# Side-chain swaps in a minibinder against alanine racemase

The target is alanine racemase from Clostridium.

Target sequence: MKFTKIGGIPTWIQDAEYPQCPKCGEKMMFVGQVSMEDLEEYGEGIYYGFICNECKIAATGYQQT

Starting binder sequence: QNHFQGYGGNIKEVLKVFFMEFRYLKKLINSKSKKNQKKLLQIYEEIDIKQLEKIIKTFEEPKYGKYEKEVKEMIKTMKKGLKLKKEYVKANQ

Computed backbone of the complex, before any changes:
Amino acid sequence: MKFTKIGGIPTWIQDAEYPQCPKCGEKMMFVGQVSMEDLEEYGEGIYYGFICNECKIAATGYQQT
Amino acid sequence: QNHFQGYGGNIKEVLKVFFMEFRYLKKLINSKSKKNQKKLLQIYEEIDIKQLEKIIKTFEEPKYGKYEKEVKEMIKTMKKGLKLKKEYVKANQ
């Protein structure tokens, strides 16, 4: 089930994929995800947001079937 | 100056994802629809209070340039969600 969430554990559609911080190398912390079905009629996939707390760097991912 | 950066240097694309997410949360918080209130409860179930507190602090430190207003609104929405989650937890004790 795809849905929008804040915090917790990502809902991966494909394999789990946490980005590594490009500055410190640590696994980035999950902030949340948005299911495009929640935003748009016929929206597809999930965008994921991540941050590195120490380095103040953010990253995103996107997955669909 | 300690600006929040996007991975690969494109902060605009990264912030758009966060803005979409928190705009949706704000919509649910302001809705009187039973369907939307049920969706909001699902989001509260997934919120980790300590994790969200850390996320909020991380976003408060940097400067965001022309996105400052949008990031401040995002932070306000996160704080409202945090407050409502804490109330939800207390009410279910």

Every structure here is a computer model, and every effect on binding is predicted from those models rather than measured.

## 1. Phe59Val

Swapping Phe59 for valine in the binder's third helix makes the design rank worse than its parent, the best design so far (here, the starting sequence). The phenylalanine ring rests against target Ile51, whereas valine finds no steady partner. The binder also shifts, and its Phe4 leaves target Lys56, Ile57 and Ala58. Valine is probably too short to fill this space, and Phe59 stays.

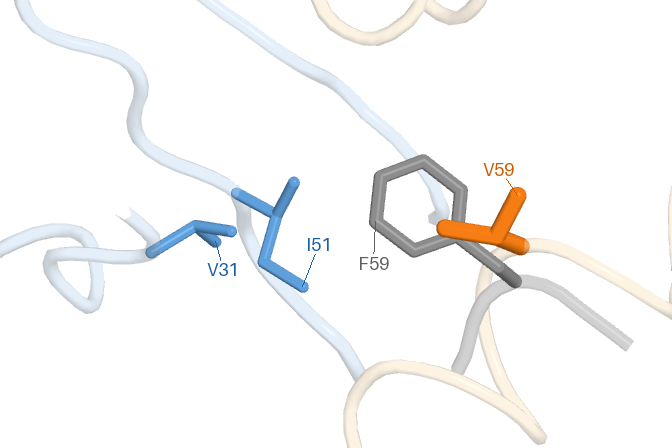
Phe59Val near target Val31 and Ile51, with the old side chain in gray, the new one in orange and target residues in blue. Here and below, any dashes link polar atoms that lie close in one sampled model; some don't hold up in repeat predictions, and the text doesn't count them.

## 2. Ile47Met

Computed binding goes up sharply with Ile47Met, in the loop before the binder's third helix. Both side chains lie against target Ile6, and elsewhere contacts are only lost, so they do not explain the gain. One possibility is that isoleucine, which branches next to the backbone, fits this loop poorly. This design becomes the parent.

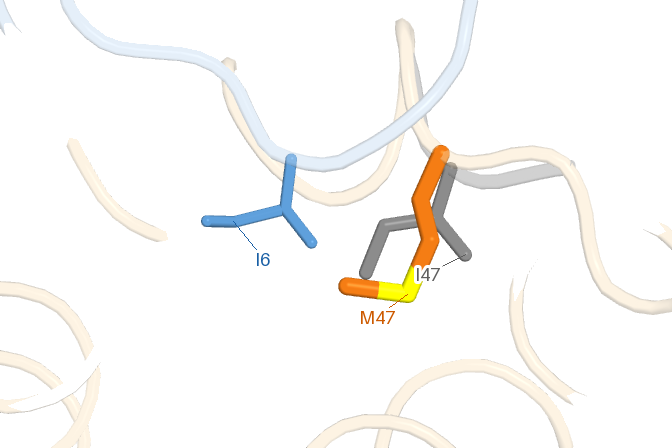
Ile47Met beside target Ile6.

## 3. Asp48Met

Asp48Met, one step along the same loop, ranks far worse. The aspartate only grazes target Gly8, yet with methionine the binder cannot be placed on the target with confidence. Aspartate often shapes loops and the starts of helices, so it may support the binder's own fold, though that is a guess. Asp48 is kept.

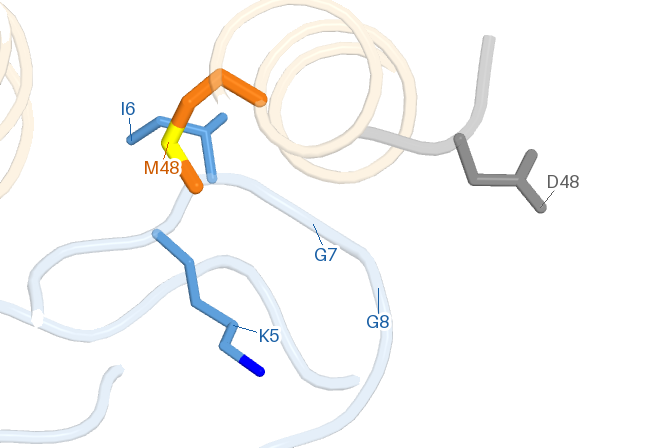
Asp48Met laid onto the parent's pose, with target Lys5, Ile6, Gly7 and Gly8.

## 4. Glu46Asp

The loop swap Glu46Asp leaves computed binding about level. Glutamate forms a salt bridge with target Lys5; the shorter aspartate still touches that lysine but loses the bridge. The charge pair therefore seems to contribute little, and the parent is unchanged.

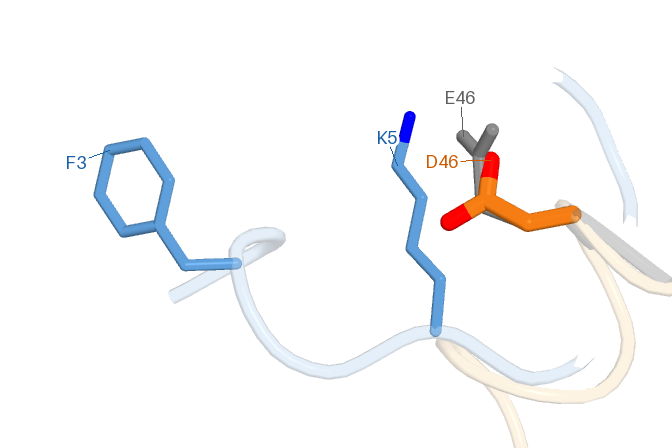
Glu46Asp with target Phe3 and Lys5.

## 5. Gln51Ile

With Gln51Ile in the third helix, computed binding goes down. Glutamine sits against target Gly7 and hydrogen bonds to the target backbone at Gly8 and Phe30. Isoleucine's side chain cannot make such bonds and merely brushes target Met29. Nearby, binder Ile55 and Thr58 lose their packing against target Met29 and Asn53, respectively, so a less well seated helix may share the blame. Gln51 stays.

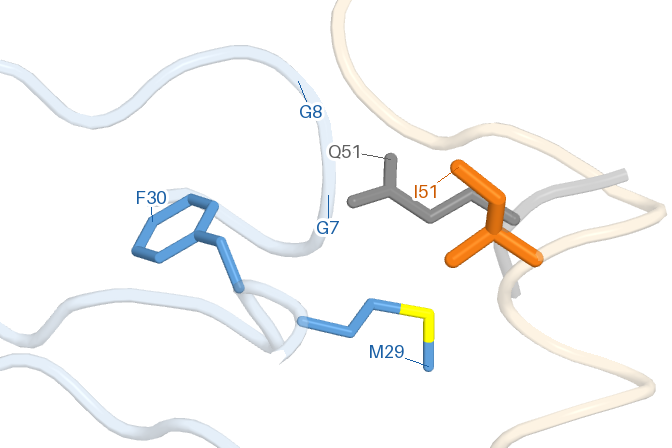
Gln51Ile among target Gly7, Gly8, Met29 and Phe30.

## 6. Gln5Ile

Gln5Ile, in the binder's strand, ranks about the same as the parent. Either residue touches target Ile57 and makes a backbone hydrogen bond with target Ala58, although the bond to target Lys56 is lost. Strands pair through main-chain atoms, which may explain the tolerance for a different side chain. The swap is not carried forward.

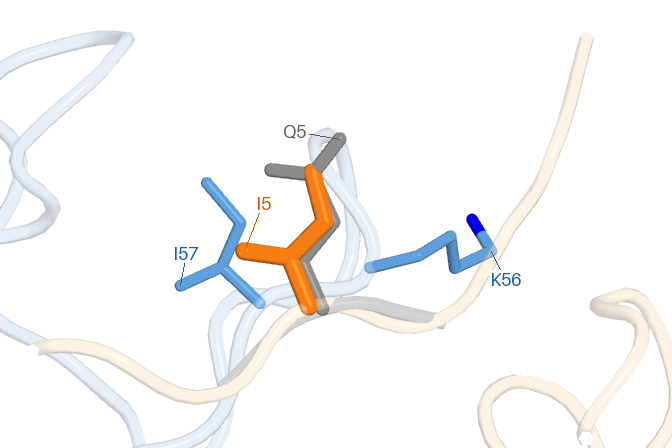
Gln5Ile alongside target Lys56 and Ile57.

## 7. Gly6Ala and Met47Ala

This design combines Gly6Ala in the strand with Met47Ala in the loop, and it ranks better. Binder Ala6 lightly touches target Ile57 and Ala58, where glycine grazed only the latter. Binder Ala47 trades methionine's packing against target Ile6 for glancing contact with Ile6, Gly7 and Gly8. Elsewhere, binder Phe18 gains target Phe50, and binder Ile43 gains target Thr4 and Lys5.

Alanine may stiffen the strand, or a small loop residue may let its neighbours settle closer; neither swap can be credited alone. Both pass into the new parent.

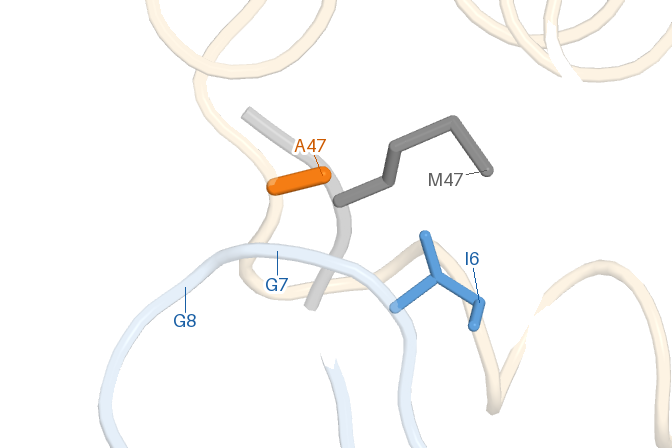
Met47Ala with target Ile6, Gly7 and Gly8.

## 8. Gln5Asn and Ile55Ser

Pairing Gln5Asn in the strand with Ile55Ser in the third helix makes little difference to computed binding. Asparagine gives up glutamine's backbone bonds to target Lys56 and Ala58. Serine only skims target Met29, Ile51 and Asn53, where isoleucine leaned on Met29 and Val31. New contacts, such as binder Phe18 with target Thr60, may compensate, but the tie is hard to read from contacts alone. Neither swap is kept.

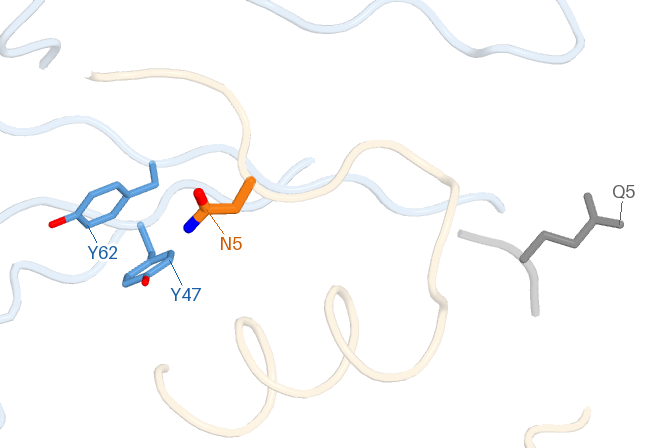
Gln5Asn, with the old binder laid onto the new pose and target Tyr47 and Tyr62 drawn.

## 9. Gln51Glu

The design carrying Gln51Glu ranks worse. Glutamate preserves the contact with target Gly7 and the bond to Gly8, but loses the bond to the backbone of target Phe30. Binder Phe18 also parts from target Phe50. Although similar to glutamine in shape, glutamate lacks the amide hydrogen donor, and its charge may be costly so close to the target's backbone. The parent keeps Gln51.

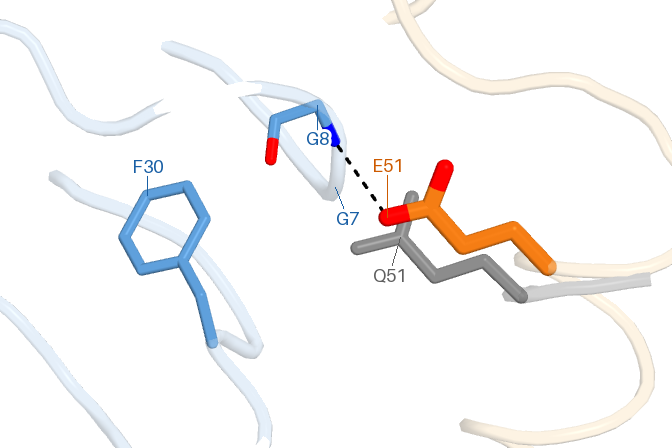
Gln51Glu near target Gly7, Gly8 and Phe30.

## 10. Glu46Gln

Computed binding holds steady with Glu46Gln. A neutral hydrogen bond to target Lys5 replaces the salt bridge. As with aspartate at this position, the bridge appears dispensable, perhaps because water competes well for both charges. Glu46 remains in the parent.

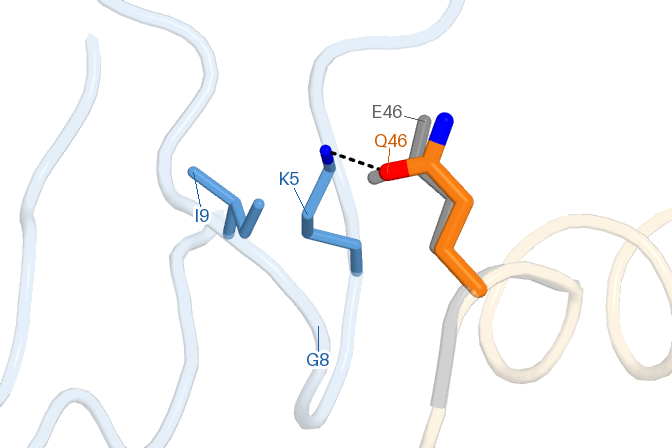
Glu46Gln with target Lys5, Gly8 and Ile9.

## 11. Glu21Met

Glu21Met, in the binder's first helix, sends computed binding up. Glutamate lies across target Gly32, Gln33 and Val34; methionine covers the same stretch of strand and also reaches target Tyr48. Burying a carboxylate without a countercharge is costly, so a nonpolar chain of similar length probably suits this surface better. This design is the new parent.

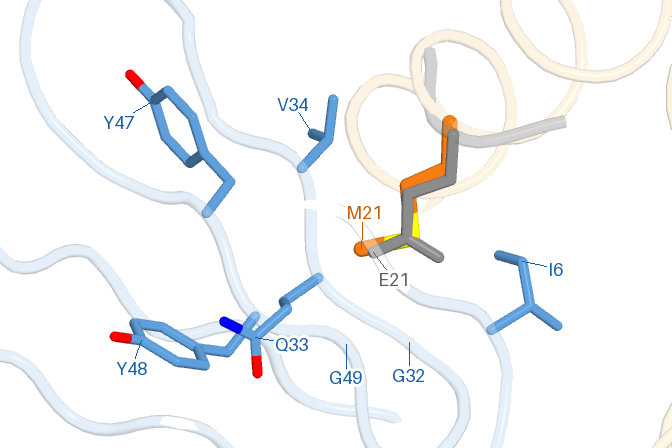
Glu21Met against target Gly32, Gln33, Val34 and Tyr48.

## 12. Tyr24Pro

A turn further along that helix, Tyr24Pro ranks worse. Tyrosine spans target Thr4, Asp38 and Leu39. Proline retains only Leu39 of these while picking up target Met1, and binder Met21 loses target Tyr48. Proline both removes the broad ring and lacks the backbone NH that a helix uses, and either could explain the drop. A new salt bridge from binder Arg23 to target Glu41 does not make up for it, and Tyr24 stays.

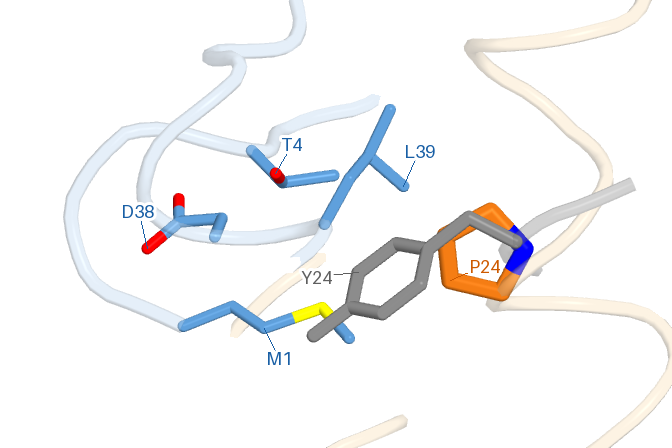
Tyr24Pro with target Met1, Thr4, Asp38 and Leu39.

## 13. Met21Ile

Met21Ile roughly ties with the parent. Isoleucine still covers target Gly32, Gln33 and Val34, and exchanges target Tyr48 for Ile6. This suggests that methionine's advantage over glutamate comes from being nonpolar more than from reaching one particular residue. Met21 is retained.

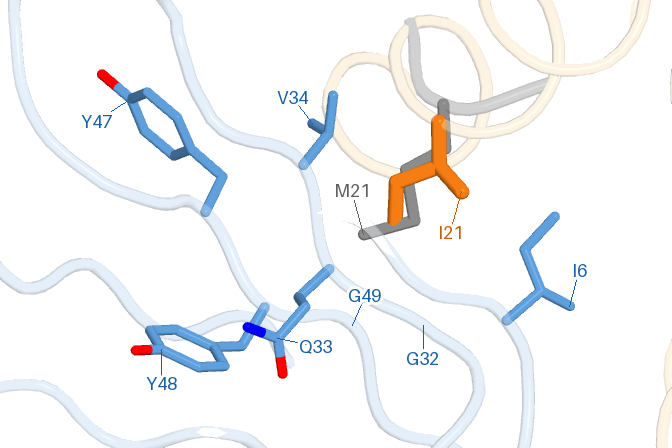
Met21Ile among target Ile6, Gly32, Gln33, Val34 and Tyr48.

## 14. Tyr7Phe

Removing a hydroxyl from the binder's strand with Tyr7Phe has no clear effect on computed binding. The ring still meets target Pro22 and Ala59, and the backbone still bonds to target Ala58. The contact with target Met28 disappears, apparently at little cost. The parent keeps its tyrosine.

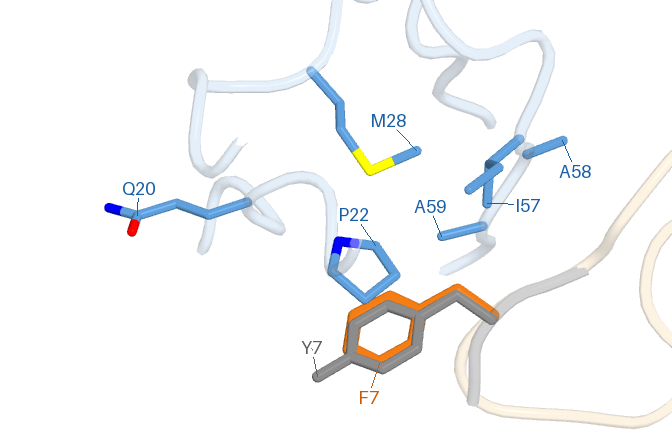
Tyr7Phe near target Pro22, Met28, Ala58 and Ala59.

## 15. Met21Asp and Glu46Phe

When Met21Asp and Glu46Phe are made together, computed binding goes down steeply. Of methionine's partners, aspartate holds only target Val34. Phenylalanine forfeits the salt bridge with target Lys5 and scarcely reaches target Gly8, and the whole binder shifts. A charge at binder position 21 is the likelier culprit, given how glutamate fared there, but phenylalanine at 46 is untested alone and may contribute. Both swaps are dropped.

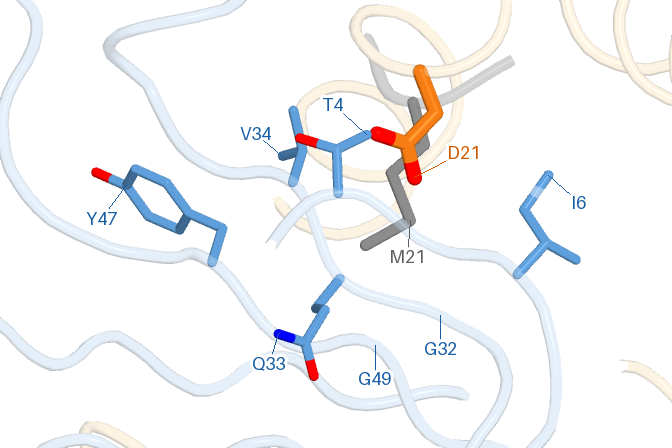
Met21Asp with target Ile6, Gly32, Gln33 and Val34.

## 16. Gln51Ser

Gln51Ser ranks level with the parent. In this parent, glutamine touches target Gly7 and bonds to the backbone of Gly8, while serine makes no lasting contact. Those interactions thus seem optional here. The earlier penalties for isoleucine and glutamate may reflect awkward branching and charge, or parents in which glutamine also bonded to target Phe30. The swap is not adopted.

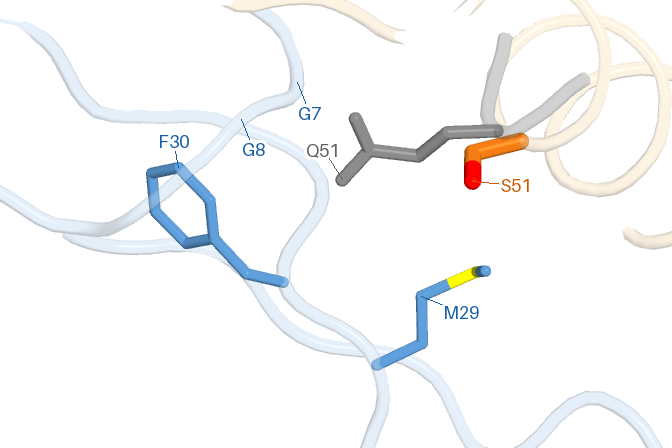
Gln51Ser near target Gly7, Gly8, Met29 and Phe30.

## 17. Tyr7Glu

Computed binding is essentially unchanged by Tyr7Glu. Without the ring, the contacts with target Pro22 and Met28 vanish, but the backbone bond to Ala58 and the contact with Ala59 persist. Together with the phenylalanine result, this suggests that the main chain matters most at binder position 7. The parent stands.

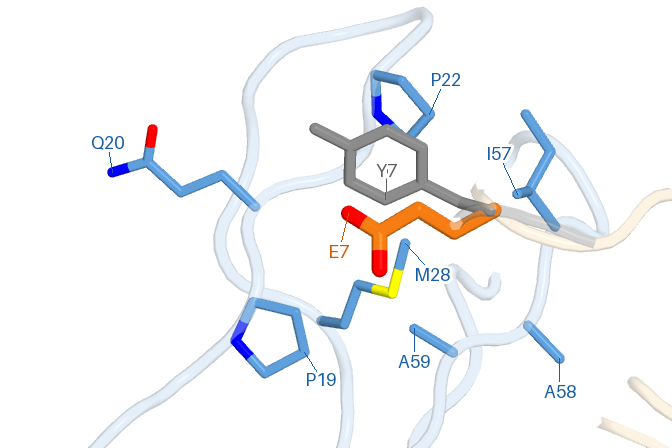
Tyr7Glu with target Pro22, Met28, Ala58 and Ala59.

## 18. Gln51Leu

With Gln51Leu, the ranking hardly moves. Leucine loses glutamine's hold on target Gly7 and Gly8, while binder Met21 and Leu25 gain contact with target Ile6. Since leucine is tolerated, nonpolar character alone is unlikely to explain isoleucine's result; leucine is better suited to helices, though the parents also differ. Gln51 is carried on.

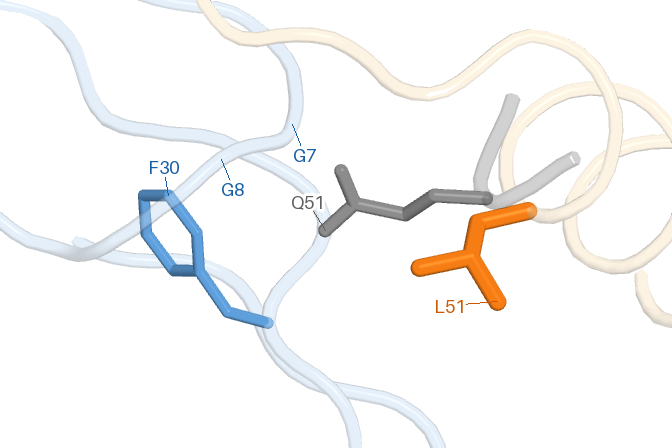
Gln51Leu beside target Gly7, Gly8 and Phe30.

## 19. Phe18Ala

Phe18Ala, in the first helix, ranks far worse. The ring lies over target Val31, Gly49, Phe50 and Ala58, and alanine keeps none of these contacts. Binder Val14 also loses target Thr60. The target's small glycine and alanine probably leave a hollow that a ring can fill and a methyl group cannot. Phe18 stays.

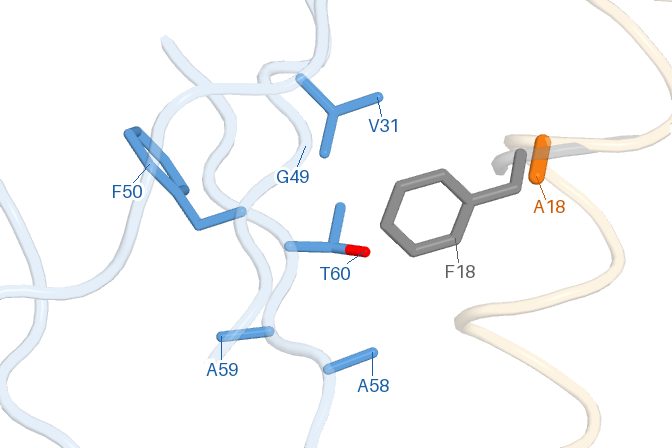
Phe18Ala over target Val31, Gly49, Phe50 and Ala58.

## What the target wants from a binder

The best design overall is design 11, which carries Gly6Ala, Glu21Met and Ile47Ala relative to the start. It ranks far better than the starting binder, and its interface is predicted with confidence.

Final binder sequence: QNHFQAYGGNIKEVLKVFFMMFRYLKKLINSKSKKNQKKLLQIYEEADIKQLEKIIKTFEEPKYGKYEKEVKEMIKTMKKGLKLKKEYVKANQ

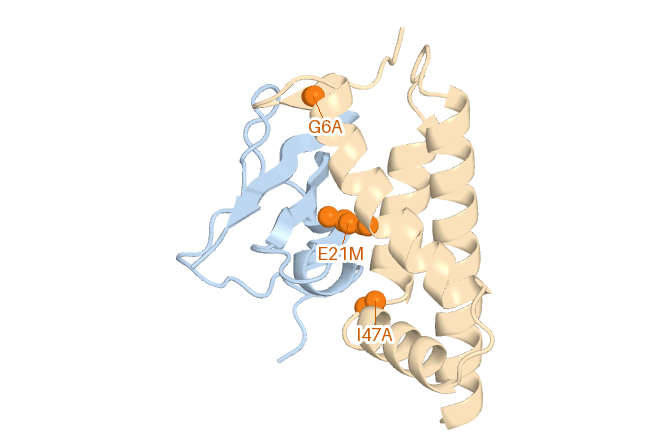
The final complex, with the target in pale blue, the binder in pale orange and the side chains that differ from the start as orange spheres.

The predictions favor a binder that covers the target's strands with substantial nonpolar side chains. Binder Phe18 belongs over target Val31, Gly49 and Ala58, and binder Phe59 against target Ile51. Binder position 21 does best with methionine or isoleucine facing target Gly32 to Val34. Binder Tyr24, beside target Asp38 and Leu39, is preferred to proline, the only alternative tried.

In the binder's loop, the predictions favor keeping Asp48 and using methionine or alanine at 47, with alanine tested only alongside Ala6. The binder's strand pairs with target Lys56 and Ala58 through its backbone and accepts varied side chains at positions 5 and 7. Binder position 46 tolerates glutamate, aspartate or glutamine, and position 51 tolerates glutamine, serine or leucine.

For computed binding, the things to avoid in the binder are small residues at 18 or 59, an acidic residue at 21, proline at 24, isoleucine at 47, methionine at 48, and isoleucine or glutamate at 51.